Side-chain preferences of a nanobody against an FCB group transcriptional regulator

The surface covered by this nanobody is largely helical and belongs to a predicted transcriptional regulator from the FCB group. It combines a partly charged stretch near the amino terminus with a band of aromatic and aliphatic residues further along the chain. The nanobody's CDR3 loop reaches across both, while CDR1, CDR2 and part of the framework meet the hydrophobic band and its margins. All structures and binding effects described here are computed, and none has been tested by experiment.

Target sequence: MKLSPTEEELMNHLWKLKKAFMKDLLEEYSDPKPAATTISTLLKRMQDKEFVAYTSKGKSREYYPLVSKENYFSKHMKGLIKNFFNDSPAQFASFFTKKAEFTEAELEELREIIDGKLNKKK

Starting nanobody: QLQLVESGGGLVQAGGSMRLSCAASGSIIGYLMGWHRQAPGKQRELVAAINDDGTRYDDSVKGRFTISRDNTKNTVYLQMNSLKVEDTAVYYCARVEFYPFSFNLYWGQGTQVTVSS

Computed backbone of the complex, before any changes:
């Protein structure tokens, strides 16, 4: 099961926070912030896809991820690296150093995932 | 939905040349585009790839094949020179749409290239 682009953005905020109330997730967005109802809808879809769950804390829900960022990335990028980058994480990383699509921090995080997950025999 | 339509395949003698085209129904700017091929009984393999920043080739086609694109026509090309019998395959156009942690991969229907000796 795969997240949509808007779901990935929200999921990345949740991975960073590790557990979060709606308020905390909204605070991660730059202005203009999405409506709370938009985030609610995304969380429901992500819950239905079994990517997130929550615990009840009084009247509020505290959300947490069911799938780690590392496992999600490894599952979905492995086939691309094999088919487009000659099964070479180094060639994949080199491709991304020329794309403006990712921040420096995101590229470093992706490199660590690649080195840790895709180069190991697990 | 995005569509990729390959054309230009057919029969050619060894040593000959052929140009494949891949017309996309939407923009190709900002995407990784590629040509793959699949010979009978073999796995689909990368031939060439192109994005905004450069090109990449499989070692078996370097110096013989050239990938290029025309962004105004949303079309990717594969110029194939010095063709060999082992280049015989169905050639597929591909577009990769990246997300931060995943991707979508779109394939065309394929076009047959047959190289006769």
């Amino acid at each position: 099961m795969k997240l949509s682009p808007t779901e990935e953005e929200l999921m990345n905020h949740l991975w960073k926070l590790k557990k979060a109330f709606m308020k905390d997730l909204l605070e991660e967005y730059s202005d203009p912030k999405p409506a709370a109802t938009t985030i609610s809808t995304l969380l429901k879809r992500m819950q239905d896809k079994e990517f997130v769950a929550y615990t009840s804390k009084g009247k509020s829900r505290e959300y947490y991820p069911l799938v780690s960022k590392e496992n999600y990335f490894s599952k979905h990028m492995k086939g691309l690296i094999k088919n487009f980058f000659n099964d070479s994480p180094a060639q994949f990383a080199s491709f991304f150093t020329k794309k403006a699509e990712f921040t420096e921090a995101e590229l470093e995080e992706l490199r660590e995932i690649i080195d840790g997950k895709l180069n190991k025999k697990k | 939905q995005l569509q990729l339509v390959e054309s230009g395949g057919g029969l050619v003698q060894a040593g000959g040349s052929m140009r494949l085209s891949c017309a996309a129904s939407g923009s190709i700017i900002g995407y990784l585009m590629g040509w793959h091929r699949q010979a009978p009984g073999k796995q689909r393999e990368l031939v060439a790839a192109i994005n905004d920043d450069g090109t990449r080739y499989d070692d078996s086609v370097k110096g013989r094949f050239t990938i290029s694109r025309d962004n105004t026509k949303n079309t990717v090309y594969l110029q194939m020179n010095s063709l060999k019998v082992e280049d015989t395959a169905v050639y597929y156009c591909a577009r990769v749409e990246f997300y931060p942690f995943s991707f979508n991969l779109y394939w065309g229907q394929g076009t047959q290239v047959t190289v006769s000796s």

Residues are numbered sequentially along each chain, without an antibody numbering scheme. Each step is compared with the current lead, initially the starting nanobody.

Step 1. The first mutation is N to D at position 51 in CDR2, where asparagine rests against target F95. Predicted affinity falls sharply, and the mutation is dropped. No reliable bound arrangement emerges, so the cost of placing a charge beside an aromatic ring is only a possible explanation.

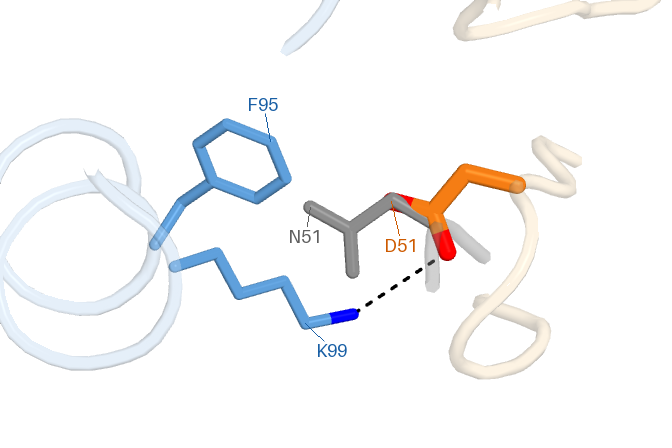
N to D at position 51 near target F95 and K99, with the old side chain gray, the new one orange and target residues blue. Throughout, dashed lines are the polar contacts of just the one model drawn; the discussion ignores those that don't recur across predictions.

Step 2. In CDR3, P to N at position 100 replaces a proline that only grazes target E8, F73, F102 and L110. The modelled interaction gets much weaker, so proline stays. The variant cannot be placed with confidence; perhaps the loop here depends on proline's rigidity.

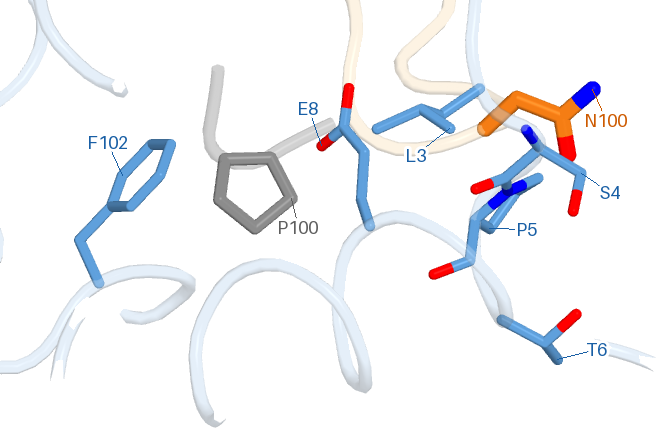
P to N at position 100, overlaid on the earlier pose near target P5, E8 and F102.

Step 3. Binder N104, in CDR3, hydrogen-bonds to target K2. With N to R at position 104, predicted affinity rises, and the variant becomes the current lead. Arginine finds no lasting partner. Binder L46 gains contact with target F85, while binder F101 and F103 lose some contacts, so the interface offers no clear explanation.

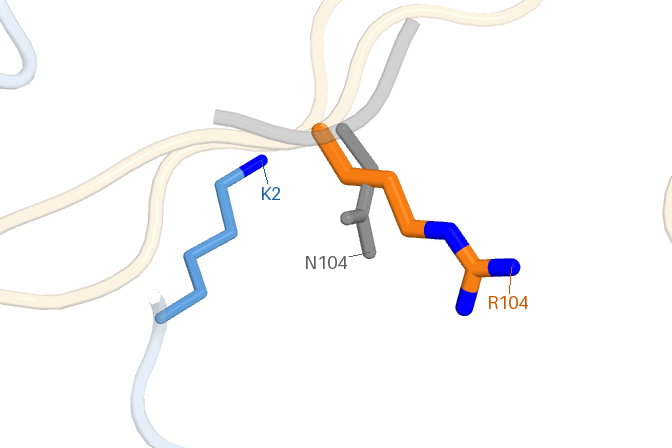
N to R at position 104, beside target K2.

Step 4. R to F at position 56 replaces a CDR2 arginine that now lies against target S94 and F95 and hydrogen-bonds to the S94 backbone. Computed binding goes up, and the mutation is carried forward. Phenylalanine meets target Q91 and F95, suggesting that this patch suits a neutral ring, which sheds water more easily than a charged group.

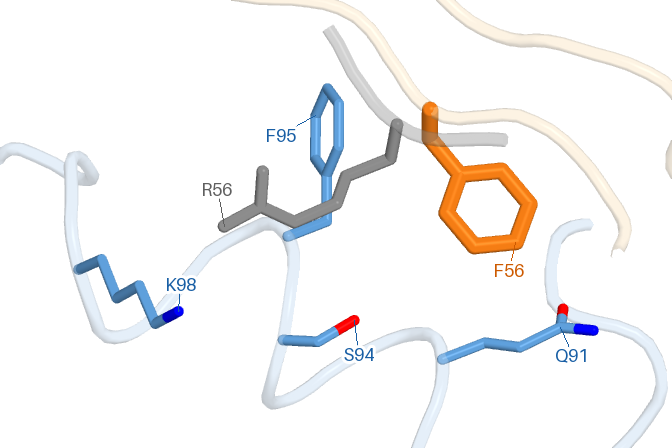
R to F at position 56, with target Q91, S94 and F95.

Step 5. F to S at position 103 removes a CDR3 ring seated against target H76, G79 and L80. This is expected to reduce affinity and is not kept. The backbone hydrogen bond to target K2 survives, but the packing disappears, probably because serine is too small and polar to cover the helix.

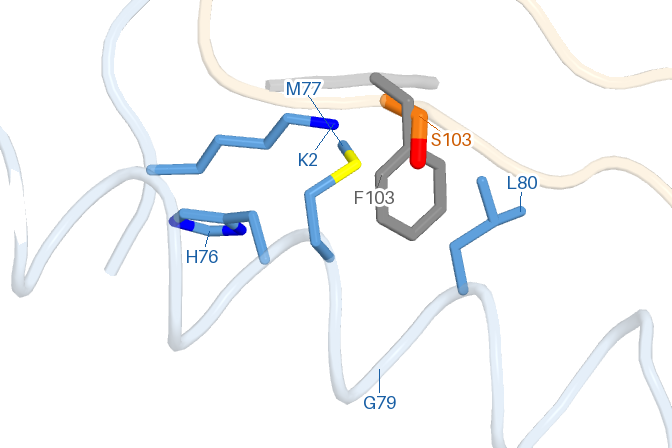
F to S at position 103, with target K2, H76, G79 and L80.

Step 6. N to D at position 51 returns, now alongside binder F56 and R104, with asparagine still against target F95. Predicted affinity is essentially unchanged, and the current lead stands. Aspartate forms a salt bridge with target K99, which may offset lost packing, including that of binder L32 on target F85. The contrast with step 1 shows that a mutation's effect can depend on the surrounding sequence.

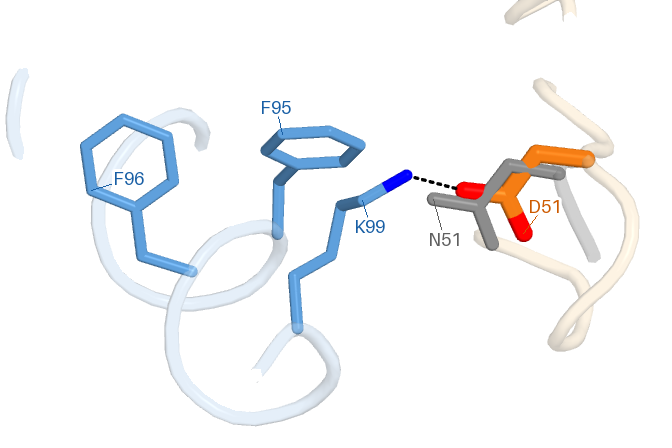
N to D at position 51, with target F95, F96 and K99.

Step 7. Binder F101 in CDR3 spans target E8, N12, W15, K69 and Y72. After F to M at position 101, computed binding goes down, and phenylalanine is retained. Methionine touches target K69, Y72 and F73 and bonds to E8 through its backbone, but loses N12 and W15. A broad ring seems better able to bridge the two helical segments.

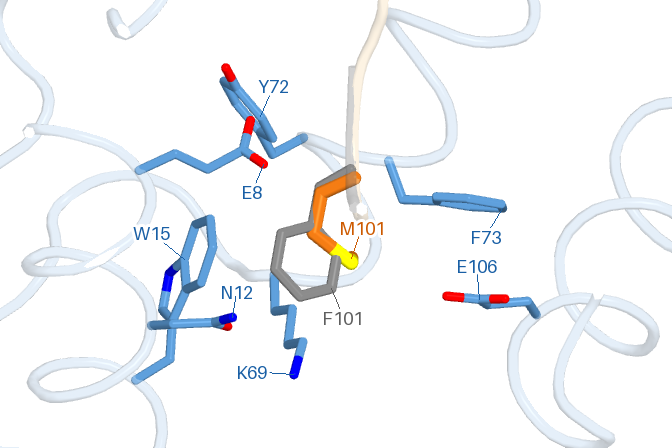
F to M at position 101, among target E8, N12, W15, K69, Y72 and F73.

Step 8. P to N at position 100 is repeated in the current lead, where proline lightly brushes target E8, F73 and E106. The modelled interaction holds steady, and the mutation is not adopted. Asparagine only skims target E8 and E106. The mutations acquired since step 2 may make the complex more tolerant of a flexible loop.

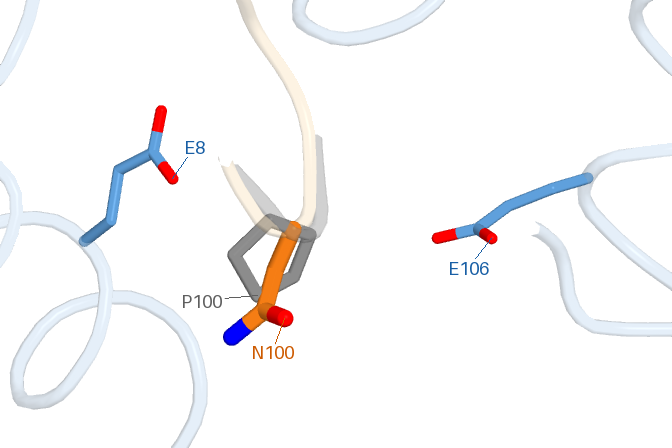
P to N at position 100, near target E8 and E106.

Step 9. F to M at position 103 exchanges the ring lying on target H76, G79 and L80 for a flexible hydrophobic chain. Predicted affinity falls, leaving the current lead in place. Methionine contacts target H76, M77 and L80, with a backbone hydrogen bond to H76. Binder R104 gains a salt bridge to target E8, while binder Y99 leaves target P5. Together with step 5, this suggests that ring shape matters beyond hydrophobicity.

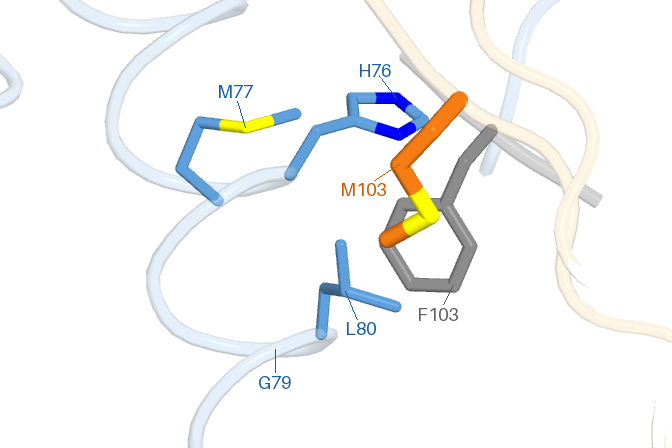
F to M at position 103, with target H76, M77, G79 and L80.

Step 10. The CDR3 residue S102 hydrogen-bonds to target E8 and nestles against Y72 and H76. With S to G at position 102, computed binding goes down steeply, so serine is kept. Glycine scarcely reaches target H76, and binder F101 loses its packing against target E8. The missing hydroxyl and a looser backbone could both contribute.

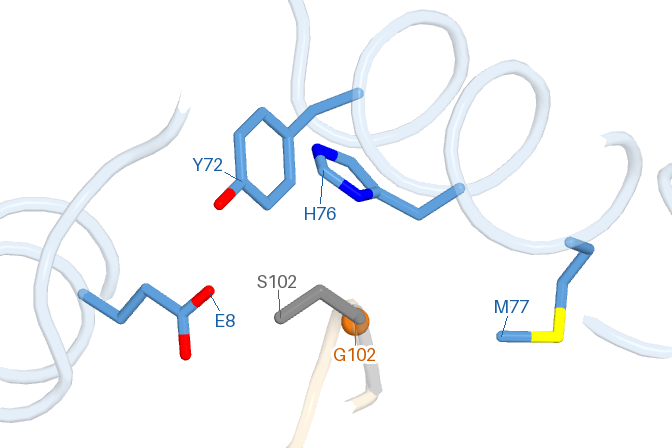
S to G at position 102, with target E8, Y72 and H76.

Step 11. D to E at position 53 lengthens a CDR2 side chain in marginal contact with target K99. Little change in affinity is expected, and aspartate remains. Glutamate lies more fully against that lysine, but contact between two flexible side chains apparently adds little.

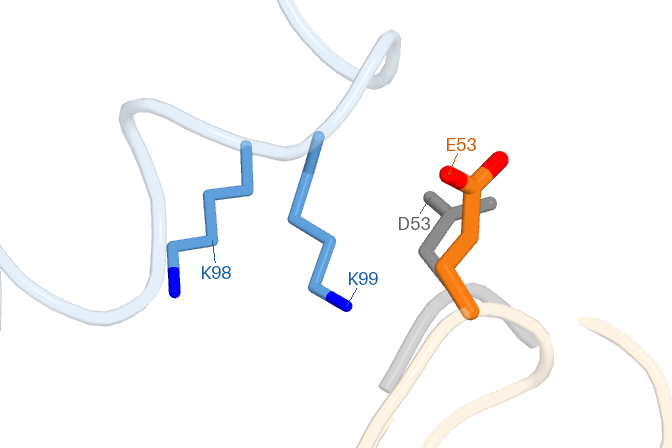
D to E at position 53, beside target K98 and K99.

Step 12. S to V at position 102 puts a branched, nonpolar residue in place of the serine that engages target E8, Y72 and H76. The modelled interaction gets far weaker, and the variant is set aside. No trustworthy pose is available to inspect. Since glycine also fares badly, the site probably needs a small side chain that can hydrogen-bond.

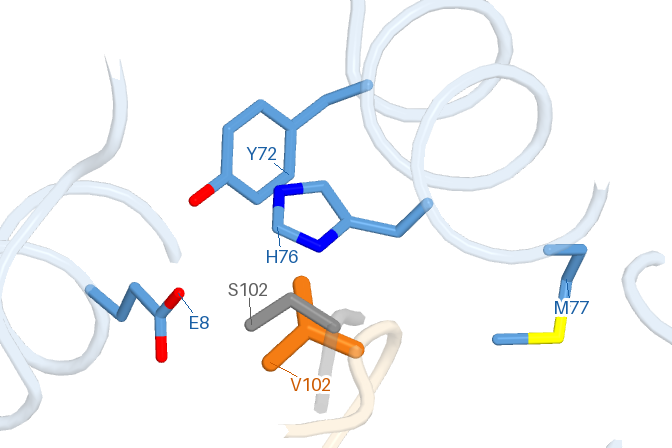
S to V at position 102, near target E8, Y72 and H76.

Step 13. F to W at position 98 enlarges a CDR3 ring that touches target L80 and F96. Predicted affinity stays level, and the current lead is unchanged. Tryptophan keeps both contacts, adds target M77, E101 and F102, and hydrogen-bonds to E101; binder F101 also regains its backbone bond to target E8. The cost of accommodating the larger ring may cancel these gains.

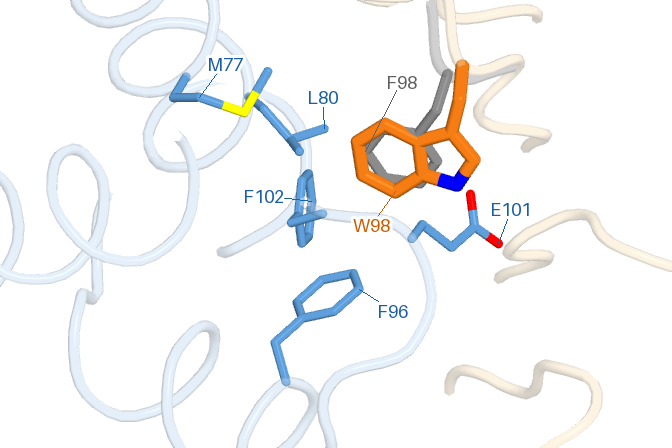
F to W at position 98, among target M77, L80, F96, E101 and F102.

Step 14. Near the end of CDR3, L to I at position 105 alters a residue resting on target N83 and F84. Computed binding hardly moves, so leucine stays. Isoleucine keeps the same partners, and binder F101 recovers its bond to target E8 and contact with F73. Either aliphatic shape appears adequate.

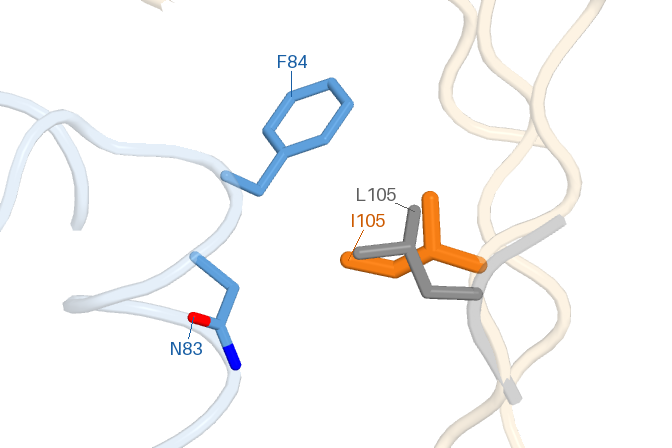
L to I at position 105, against target N83 and F84.

Step 15. P to L at position 100 replaces the proline that sits at the fringe of target E8, F73 and E106. The modelled interaction gets stronger, and leucine joins the current lead. It lies against target E8 and E9 and makes a backbone hydrogen bond to E8, while binder F101 regains its own E8 bond and its contact with target F73. Binder D53, however, approaches the similarly charged target E101. Leucine's reach and a backbone NH, which proline lacks, probably act together, since asparagine also has the NH but brings no gain.

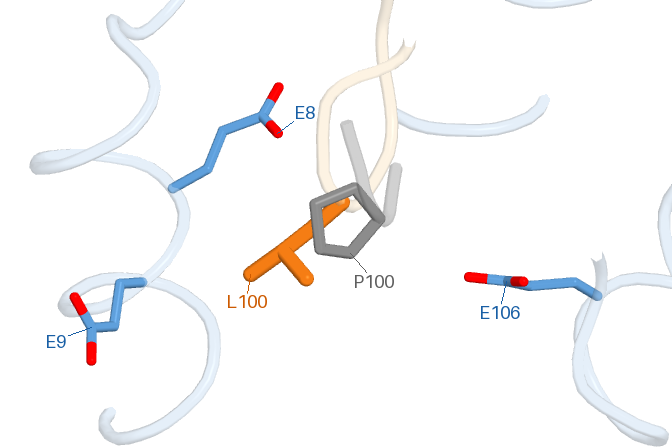
P to L at position 100, with target E8, E9 and E106.

Step 16. N to Y at position 51 removes an asparagine that now hydrogen-bonds to target K99. Predicted affinity is about the same, and the mutation is not carried forward. Tyrosine leans on target F95, and binder D53 no longer sits close to target E101. Aromatic packing seems a roughly even trade for the polar contact.

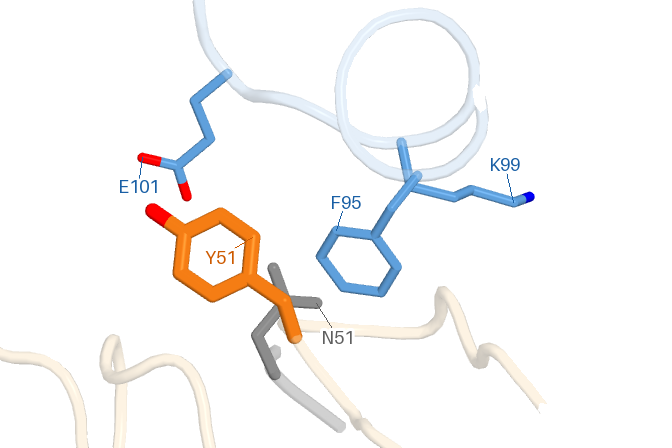
N to Y at position 51, near target F95, K99 and E101.

Step 17. In CDR1, L to D at position 32 replaces a leucine lodged against target F84, F85 and F95. This is expected to reduce affinity greatly, and leucine is retained. Aspartate keeps only the F95 contact, and several CDR3 contacts shift, with binder L100 leaving target E9. The likely cause is lost hydrophobic packing, compounded by the cost of burying a charge among aromatic rings.

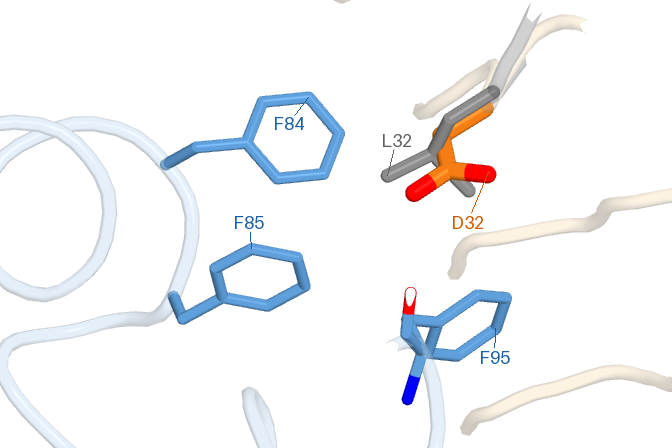
L to D at position 32, with target F84, F85 and F95.

The best design overall combines N to R at position 104, R to F at position 56 and P to L at position 100. Its predicted binding is far stronger than that of the starting nanobody, and its interface is modelled with confidence.

Final nanobody: QLQLVESGGGLVQAGGSMRLSCAASGSIIGYLMGWHRQAPGKQRELVAAINDDGTFYDDSVKGRFTISRDNTKNTVYLQMNSLKVEDTAVYYCARVEFYLFSFRLYWGQGTQVTVSS

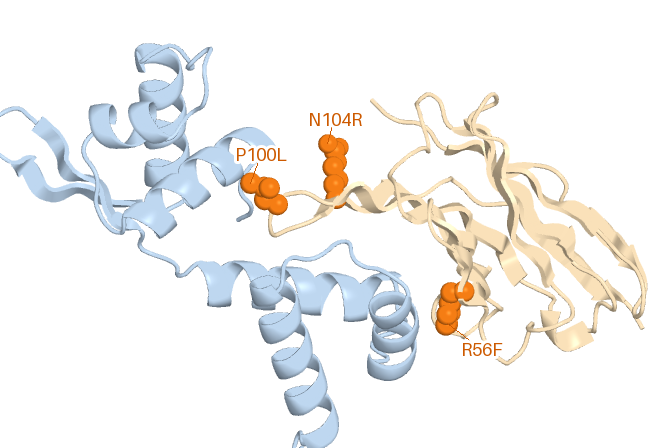
The final complex, with the target pale blue, the binder pale orange and the side chains that differ from the start as orange spheres.

The predictions favor a binder that covers both parts of this surface. Along the helices bearing target E8, Y72 and H76, they prefer aromatic rings at binder positions 101 and 103, a small hydrogen-bonding serine at 102 and leucine at 100. Around target F84, F85, Q91 and F95, they prefer hydrophobic side chains, with leucine at binder position 32 and phenylalanine at 56. Arginine is favored at binder position 104, although its contacts do not reveal why.

Binder positions 53, 98 and 105 accept conservative mutations without predicted gain, and position 51 tolerates aspartate or tyrosine in the later leads. The changes to avoid, according to the models, are a negative charge at position 32, loss of the ring at 101 or 103, and replacement of the serine at 102 with glycine or valine.